Q: What are the target and the starting binder?

A: The target is a ParB N-terminal domain-containing protein from Actinomycetes: MSQREFFQFLAYRWDVTKAQQIAATLPVHRFDPQPWFGWLNAVALNEEHISTVDLDRPIIAVRLREAEGNAMIIDGWHRIARAQREGVTALPIVVLSEDQEYQVRIFGGDKPGKHGS

The starting design is a 93-residue minibinder: QQEEEDILFLLFKNSKYRLKFMKVLFMLMKEYLKYKREQDELDEEQLEELEEILEMMEQLIKKMETKDPGSNKEFIRQFIKLLKKFLKLVLKQ

Computed backbone of the complex, before any changes:
Amino acid sequence: MSQREFFQFLAYRWDVTKAQQIAATLPVHRFDPQPWFGWLNAVALNEEHISTVDLDRPIIAVRLREAEGNAMIIDGWHRIARAQREGVTALPIVVLSEDQEYQVRIFGGDKPGKHGS
Amino acid sequence: QQEEEDILFLLFKNSKYRLKFMKVLFMLMKEYLKYKREQDELDEEQLEELEEILEMMEQLIKKMETKDPGSNKEFIRQFIKLLKKFLKLVLKQ
Repeated sequence: MSQREFFQFLAYRWDVTKAQQIAATLPVHRFDPQPWFGWLNAVALNEEHISTVDLDRPIIAVRLREAEGNAMIIDGWHRIARAQREGVTALPIVVLSEDQEYQVRIFGGDKPGKHGS
Repeated sequence: QQEEEDILFLLFKNSKYRLKFMKVLFMLMKEYLKYKREQDELDEEQLEELEEILEMMEQLIKKMETKDPGSNKEFIRQFIKLLKKFLKLVLKQ
């Protein structure tokens, strides 16, 4: 691993590189990204990266125990943005369980161990 | 388990289940404010403004739980507007 990826949303941070390793062992599903287009304004995107992302790389969603097992997308927001631009109607996705999410969570909720702010 | 995962991401496509994602975002925003209060990193004016936004978002979630689905488009629009306002205030930090 020469490069580590992270995703942070407010007081939660996840190790995306580790999430990708777990996701490689899980079923890949297909989903229509259209319902997610309205949420693109809630994440920070690098406009330059949108045209260069690999649409075949699975999006990663994680189930949050604190949110009744509902899922948050922690990897793939640029891919969803590209899908909006290009009219793509199906993207690959993997969903991590609550236990797997907690494994890749760096900090947030009841999990200690903050990285410097 | 696979059928439930397929249903889960189809449910995110269905407007009936957009409420679940709003609840995820709301919970993450509440946890953020709790953390910032414990760290004493926000002044009183910032705290009051963020708490007001969260209260309005909570009311929208409650309305969506009790109203006919036909009203959901407007509630979702208002929720997104409040979310953007919350995030803008947070990023000024």

Q: Where do they meet?

A: The binder's helix 2 lies across the target's W36, W39, N70 and M72, and continues toward F9, L10 and Y12. Its helix 4 covers the target's W39, N41, A42 and L10. All structures and outcomes here are computed, so the verdicts reflect predictions rather than measured affinities.

Q: Mutations are all in the binder, and each candidate is compared with the parent sequence, the best so far. What does E5L do?

A: E5, in helix 1, has no lasting contact with the target. Predicted affinity is lower with leucine, and the binder can no longer be placed reliably. The contacts don't explain why.

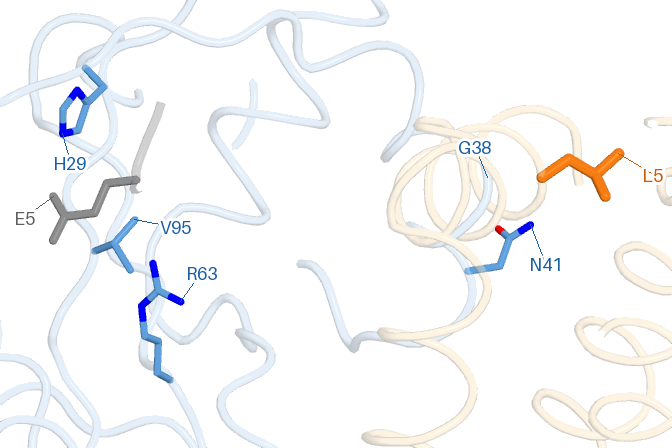
E5L near target H29, G38, N41, R63 and V95, with the old side chain gray, the new one orange and target residues blue. Here and below, any dashes link polar atoms that lie close in one sampled model; the description keeps to bonds found in a majority of the models.

Q: What about F9M, F21D and L28A together?

A: The binder's F9 is in a loop, off the interface. In helix 2, F21 rests against target W36, W39, M72 and W77, and L28 against target F9, Y12 and M72. Computed binding goes down, and the docking becomes uncertain. Burying a charge among tryptophans and shortening a hydrophobic contact are both plausible costs, but neither is isolated.

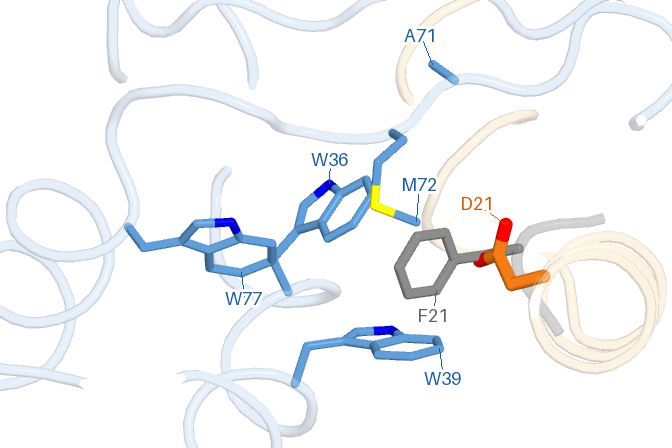
F21D with target W36, W39, M72 and W77.

Q: And L28N alone?

A: This replaces the leucine facing target F9, Y12 and M72. It is predicted to be harmful, leaving no trustworthy binding position. Asparagine is similar in size but polar, so this patch probably needs a hydrocarbon side chain.

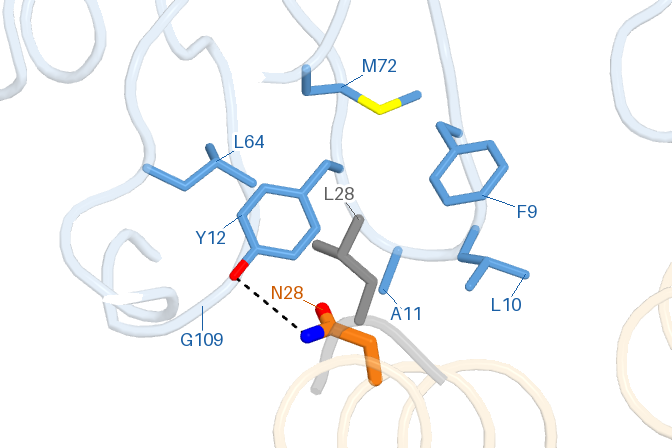
L28N with target F9, Y12, L64 and M72.

Q: How does Q2V fare?

A: Q2 sits in the opening loop and holds on to nothing in the target. The candidate scores below the parent sequence. Its placement is unresolved, with no lost contact at this position to account for that.

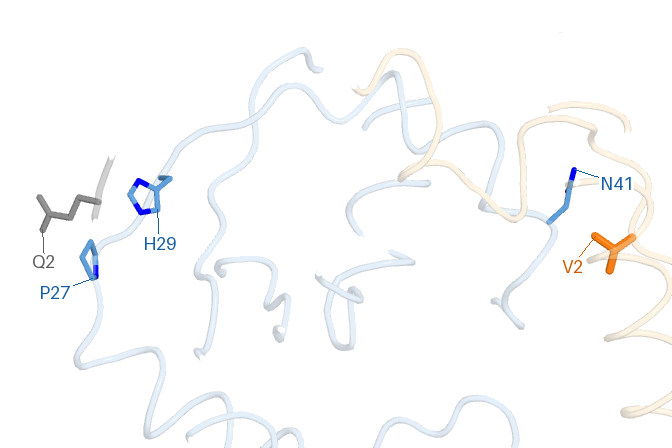
Q2V with target P27, H29 and N41.

Q: What happens with E31K?

A: E31, in helix 2, lies against the target's Y12. The predicted effect is negative, and no dependable complex emerges. Lysine reverses the charge and cannot accept a hydrogen bond from tyrosine, either of which might matter.

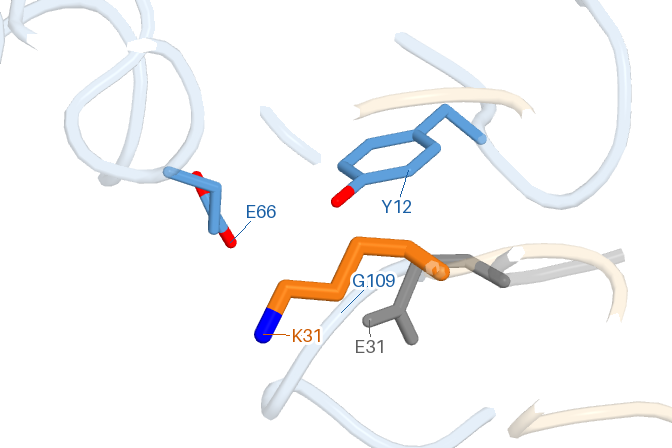
E31K with target Y12, E66 and G109.

Q: What about combining F21Y, Y32L and L83E?

A: F21 occupies the tryptophan patch, Y32 touches target L10 and A11, and L83 in helix 4 touches target A42. Predicted affinity is lower, with the binder's position in doubt. A hydroxyl and a carboxylate may be poorly accommodated on these nonpolar surfaces, though losing the Y32 ring could also contribute.

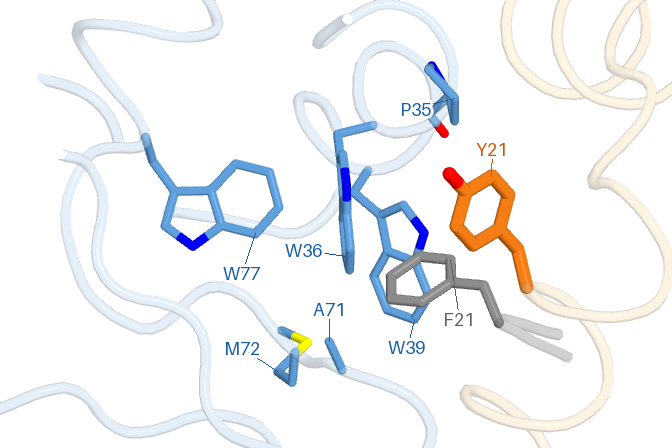
F21Y with target W36, W39, M72 and W77.

Q: And L8I, F12Q and L83I?

A: L8 brushes target V95, F12 leans on W36, and L83 meets A42. The set is predicted to be harmless, though no gain, so the parent sequence stays. I8 and Q12 keep no regular contacts, while I83 grazes target W39 and A42. The F12 ring seems dispensable, and isoleucine preserves the hydrophobic character at 83.

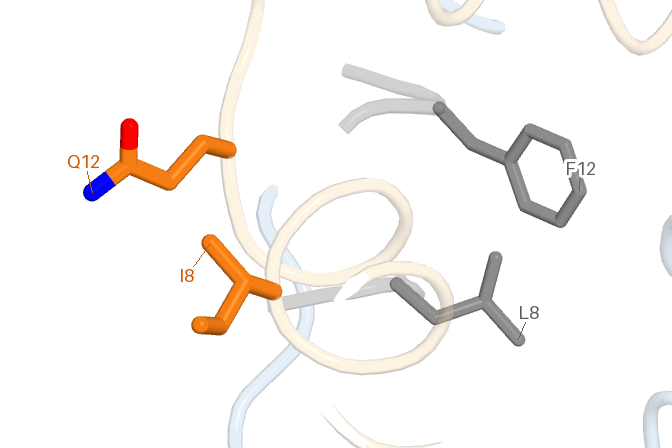
F12Q and L8I, with no target residue close enough to draw.

Q: How do Q2F, M27L and L83F do together?

A: Q2 is off the interface, M27 in helix 2 touches target E66, and L83 touches A42. Computed binding goes down, and the predictions cannot settle on an arrangement. A ring could be too bulky at 83, but the other mutations may be responsible.

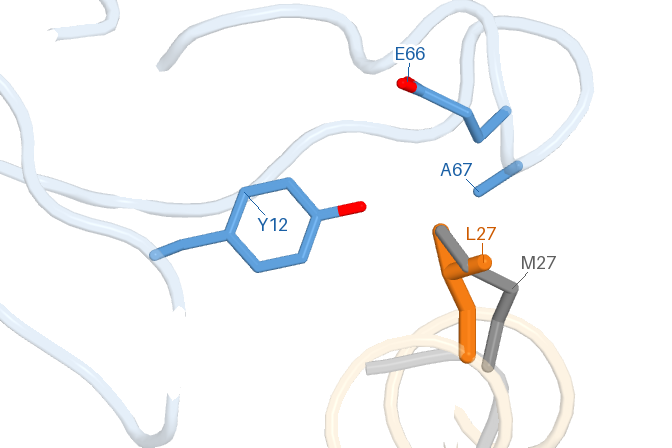
M27L with target Y12, E66 and A67.

Q: What does I7E do?

A: I7, in helix 1, makes no persistent contact. Predicted affinity is higher with glutamate, and this becomes the parent sequence. E7 forms a salt bridge with target R63. Elsewhere, L8 settles against target V95, E31 hydrogen-bonds to Y12, and I80 reaches G38. The charge pair may help, as may the improved seating overall.

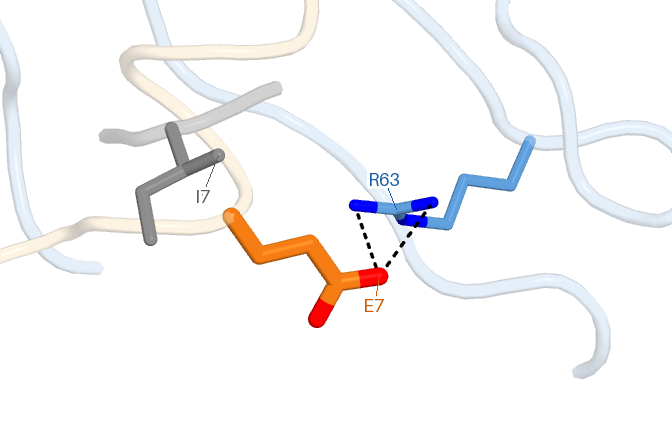
I7E with target R63.

Q: And E3N on that background?

A: E3 is in the opening loop, clear of the target. Computed binding is about unchanged, and the mutation is not kept. N3 also makes no contact. The salt bridge from E7 to target R63 disappears without evident cost, suggesting that it is not the whole reason I7E helps.

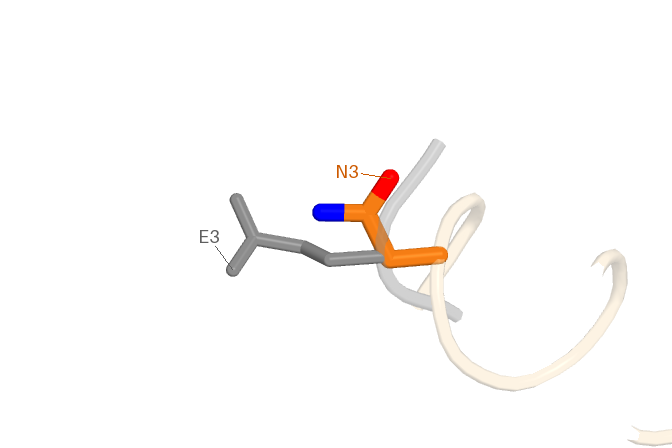
E3N, with no target residue close enough to draw.

Q: What about F12M?

A: In the current parent sequence, F12 nestles among target F31, W36, I93 and V95. The predicted effect is neutral, so phenylalanine stays. M12 keeps none of those contacts, and the E7 salt bridge drops out again. As with the candidate containing F12Q, this ring appears to contribute little.

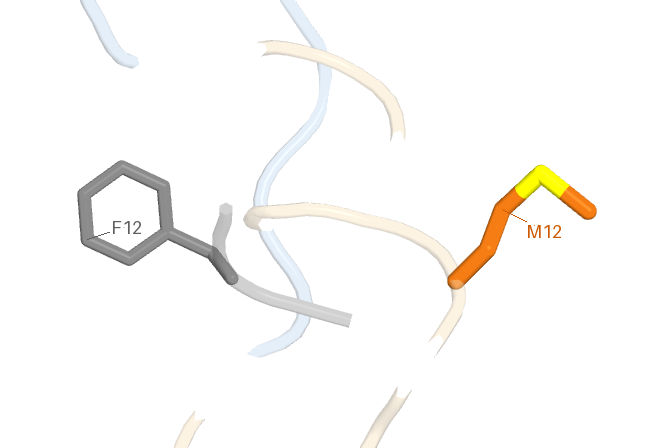
F12M, with no target residue close enough to draw.

Q: How does K20S fare?

A: K20, in helix 2, lies against the target's N70. The candidate scores above the parent sequence and replaces it. S20 keeps that contact and adds a hydrogen bond to N70. A short hydroxyl side chain probably suits this close polar neighbor better than a long, flexible lysine.

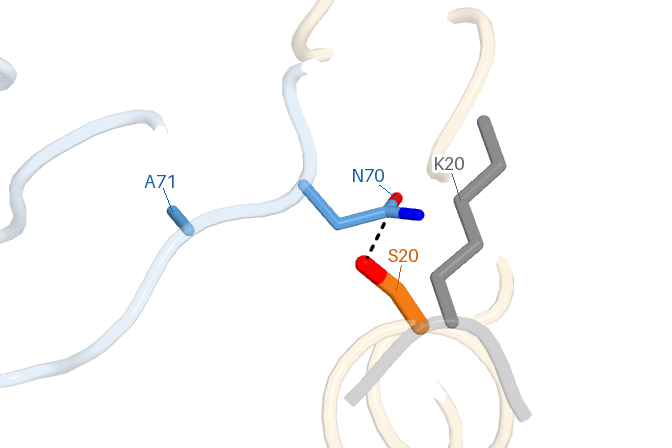
K20S with target N70 and A71.

Q: What happens with R18Q?

A: R18, also in helix 2, touches target P35. Predicted affinity is much higher, and the mutation is carried forward. Q18 rests against target P35 and W36 and hydrogen-bonds to W39. Farther along, S20 gains a hydrogen bond to the target's A71 backbone, K23 reaches N70, and V24 reaches L64. The shorter, neutral amide seems to fit beside the tryptophans and let the helix sit more closely.

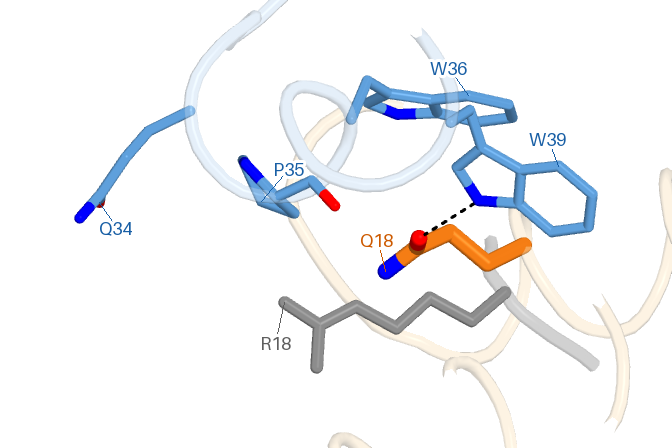
R18Q with target P35, W36 and W39.

Q: And F21Q?

A: F21 still contacts target W36, W39, M72 and W77. The mutation is predicted to be harmful, and the binder shifts. Q21 touches W36 and hydrogen-bonds to W39, but no longer meets M72 or W77. Q18 loses its contacts, including its own bond to W39, while L11, Y17 and K23 pick up new ones. In this setting, glutamine seems to disrupt the fit around Q18.

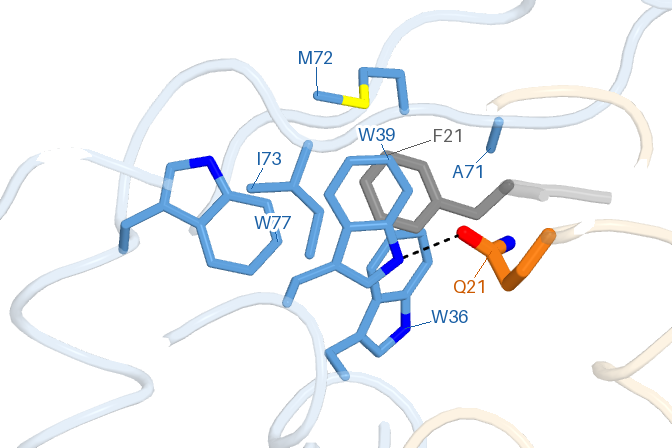
F21Q with target W36, W39, M72 and W77.

Q: What does F9N do?

A: The binder's F9, in its loop, now touches target R30. The candidate scores about level with the parent sequence and is set aside. N9 gives up the contact, so this peripheral pairing probably adds little.

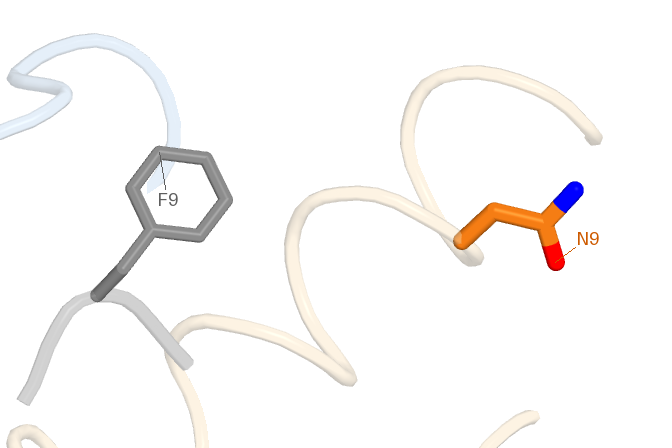
F9N, with no target residue close enough to draw.

Q: What about E3N, F21Q and V24A together?

A: E3 is away from the target, and F21 fills the tryptophan patch. V24, a helical turn beyond it, touches target L64, A67, N70, A71 and M72. Computed binding goes up, and all three mutations enter the parent sequence.

N3 remains free. Q21 touches target W36, W39 and M72, hydrogen-bonds to the I73 backbone, and makes a backbone-to-backbone bond with A71. A24 retains only N70. L25 takes over contact with target M72 from L28, which now meets L64, and M27 reaches E68.

Since F21Q alone lowers predicted affinity and E3N was neutral earlier, the smaller alanine may give the helix room to approach the target's strand, where glutamine finds a backbone partner. V24A is never tried alone, so that remains an inference.

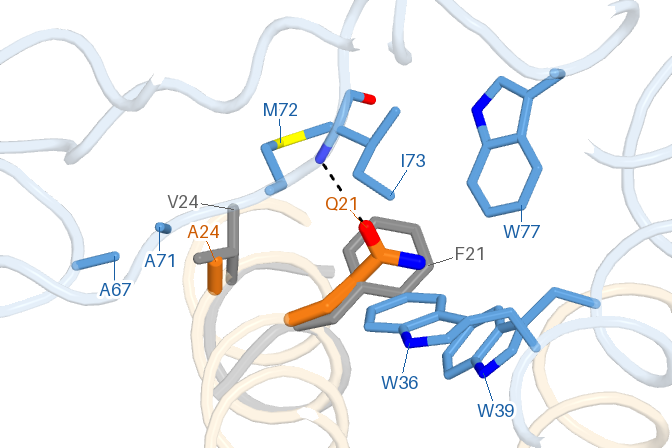
F21Q and V24A with target W36, W39, A71, M72 and I73.

Q: How does F79V fare?

A: F79, in helix 4, rests on target W39. The predicted effect is negative. V79 no longer holds that contact, and M27 loses touch with target E68. Valine is probably too short to reach the tryptophan, and it is also less favorable in a helix.

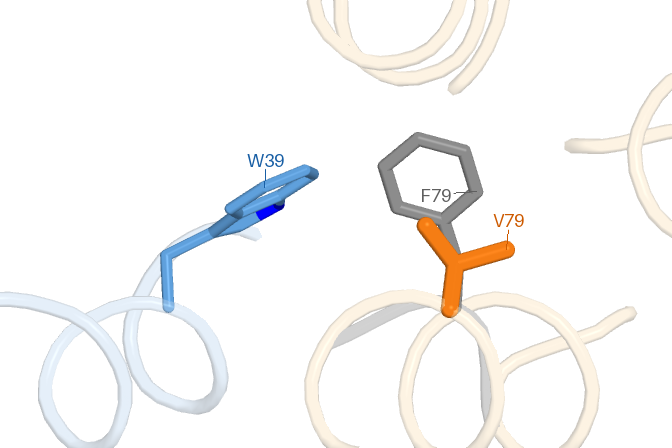
F79V with target W39.

Q: And L8V?

A: L8, in helix 1, has no consistent target partner at this stage. The mutation is predicted to be harmless but brings no gain, and is not adopted. V8 is equally uninvolved, which fits a position outside the main interface.

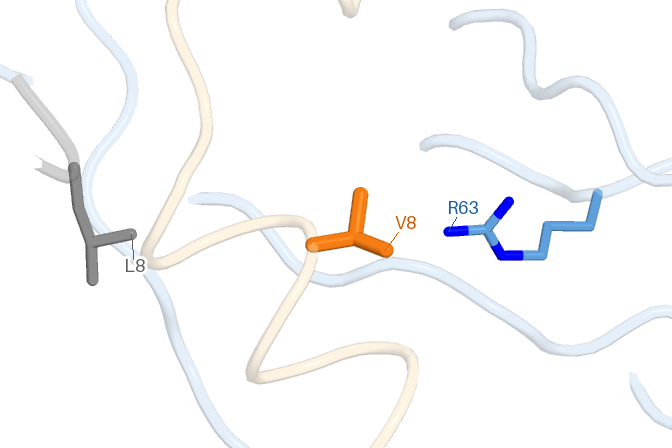
L8V with target R63.

Q: What happens with Q18M, Q21E and K84R?

A: Q18 touches target P35 and W36 and hydrogen-bonds to W39. Q21 sits by W36, W39 and M72, bonded to the A71 and I73 backbone. K84, in helix 4, touches target N41 and A42 and hydrogen-bonds to the N41 backbone.

The candidate scores below the parent sequence. M18 keeps the same neighbors but loses the hydrogen bond, E21 preserves the contacts while adding a charge, and R84 retains only A42. The lost hydrogen bonds or the acid in a hydrophobic setting could each be the cost.

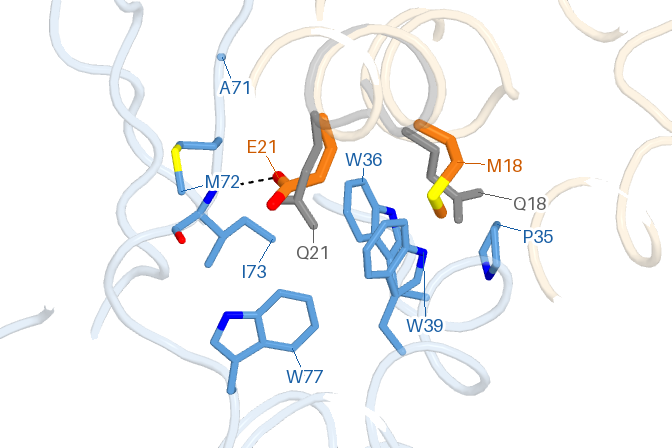
Q21E and Q18M with target P35, W36, W39, A71 and I73.

Q: Which design is best overall?

A: The one carrying E3N, I7E, R18Q, K20S, F21Q and V24A. Its predicted affinity is much higher than the starting design's, and its interface is modelled with confidence: QQNEEDELFLLFKNSKYQLSQMKALFMLMKEYLKYKREQDELDEEQLEELEEILEMMEQLIKKMETKDPGSNKEFIRQFIKLLKKFLKLVLKQ

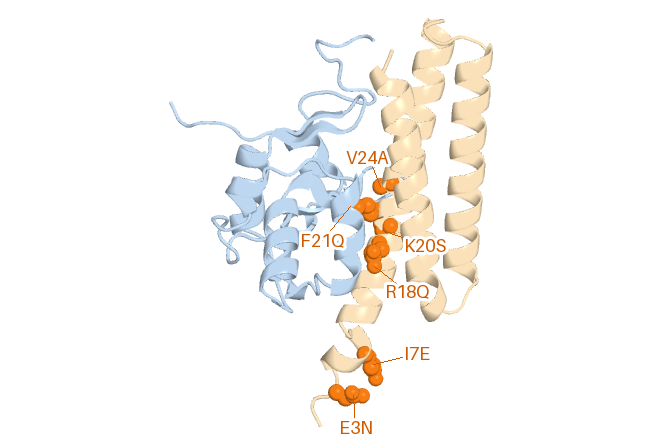
The final complex, with the target pale blue, the binder pale orange and side chains that differ from the start as orange spheres.

Q: What does this target want from a binder?

A: The predictions favor a closely seated helix 2, with neutral polar side chains at one end and hydrophobic ones farther along. Q18, which gives the largest predicted gain, hydrogen-bonds to target W39, and the small S20 bonds to N70 and the A71 backbone. Q21 reaches the target's I73 backbone, but is favored only in the combination that includes A24. With valine at 24, phenylalanine does better.

Beyond these, L25 and L28 cover the hydrophobic surface around target F9, M72 and L64, and E31 pairs with Y12. From helix 4, the large F79 side chain reaches target W39, while K84 bonds to the N41 backbone.

The predictions argue against a polar residue at 28, a lysine at 31 and a short side chain at 79. Acids at 21 or 83 are suspect, though they appear only in combinations. Binder positions 3, 8, 9 and 12 tolerate the substitutions tried, and E7 is favored even though its salt bridge does not persist. Still, Q2V and E5L both lower computed binding, so a position without contacts is not automatically free to change.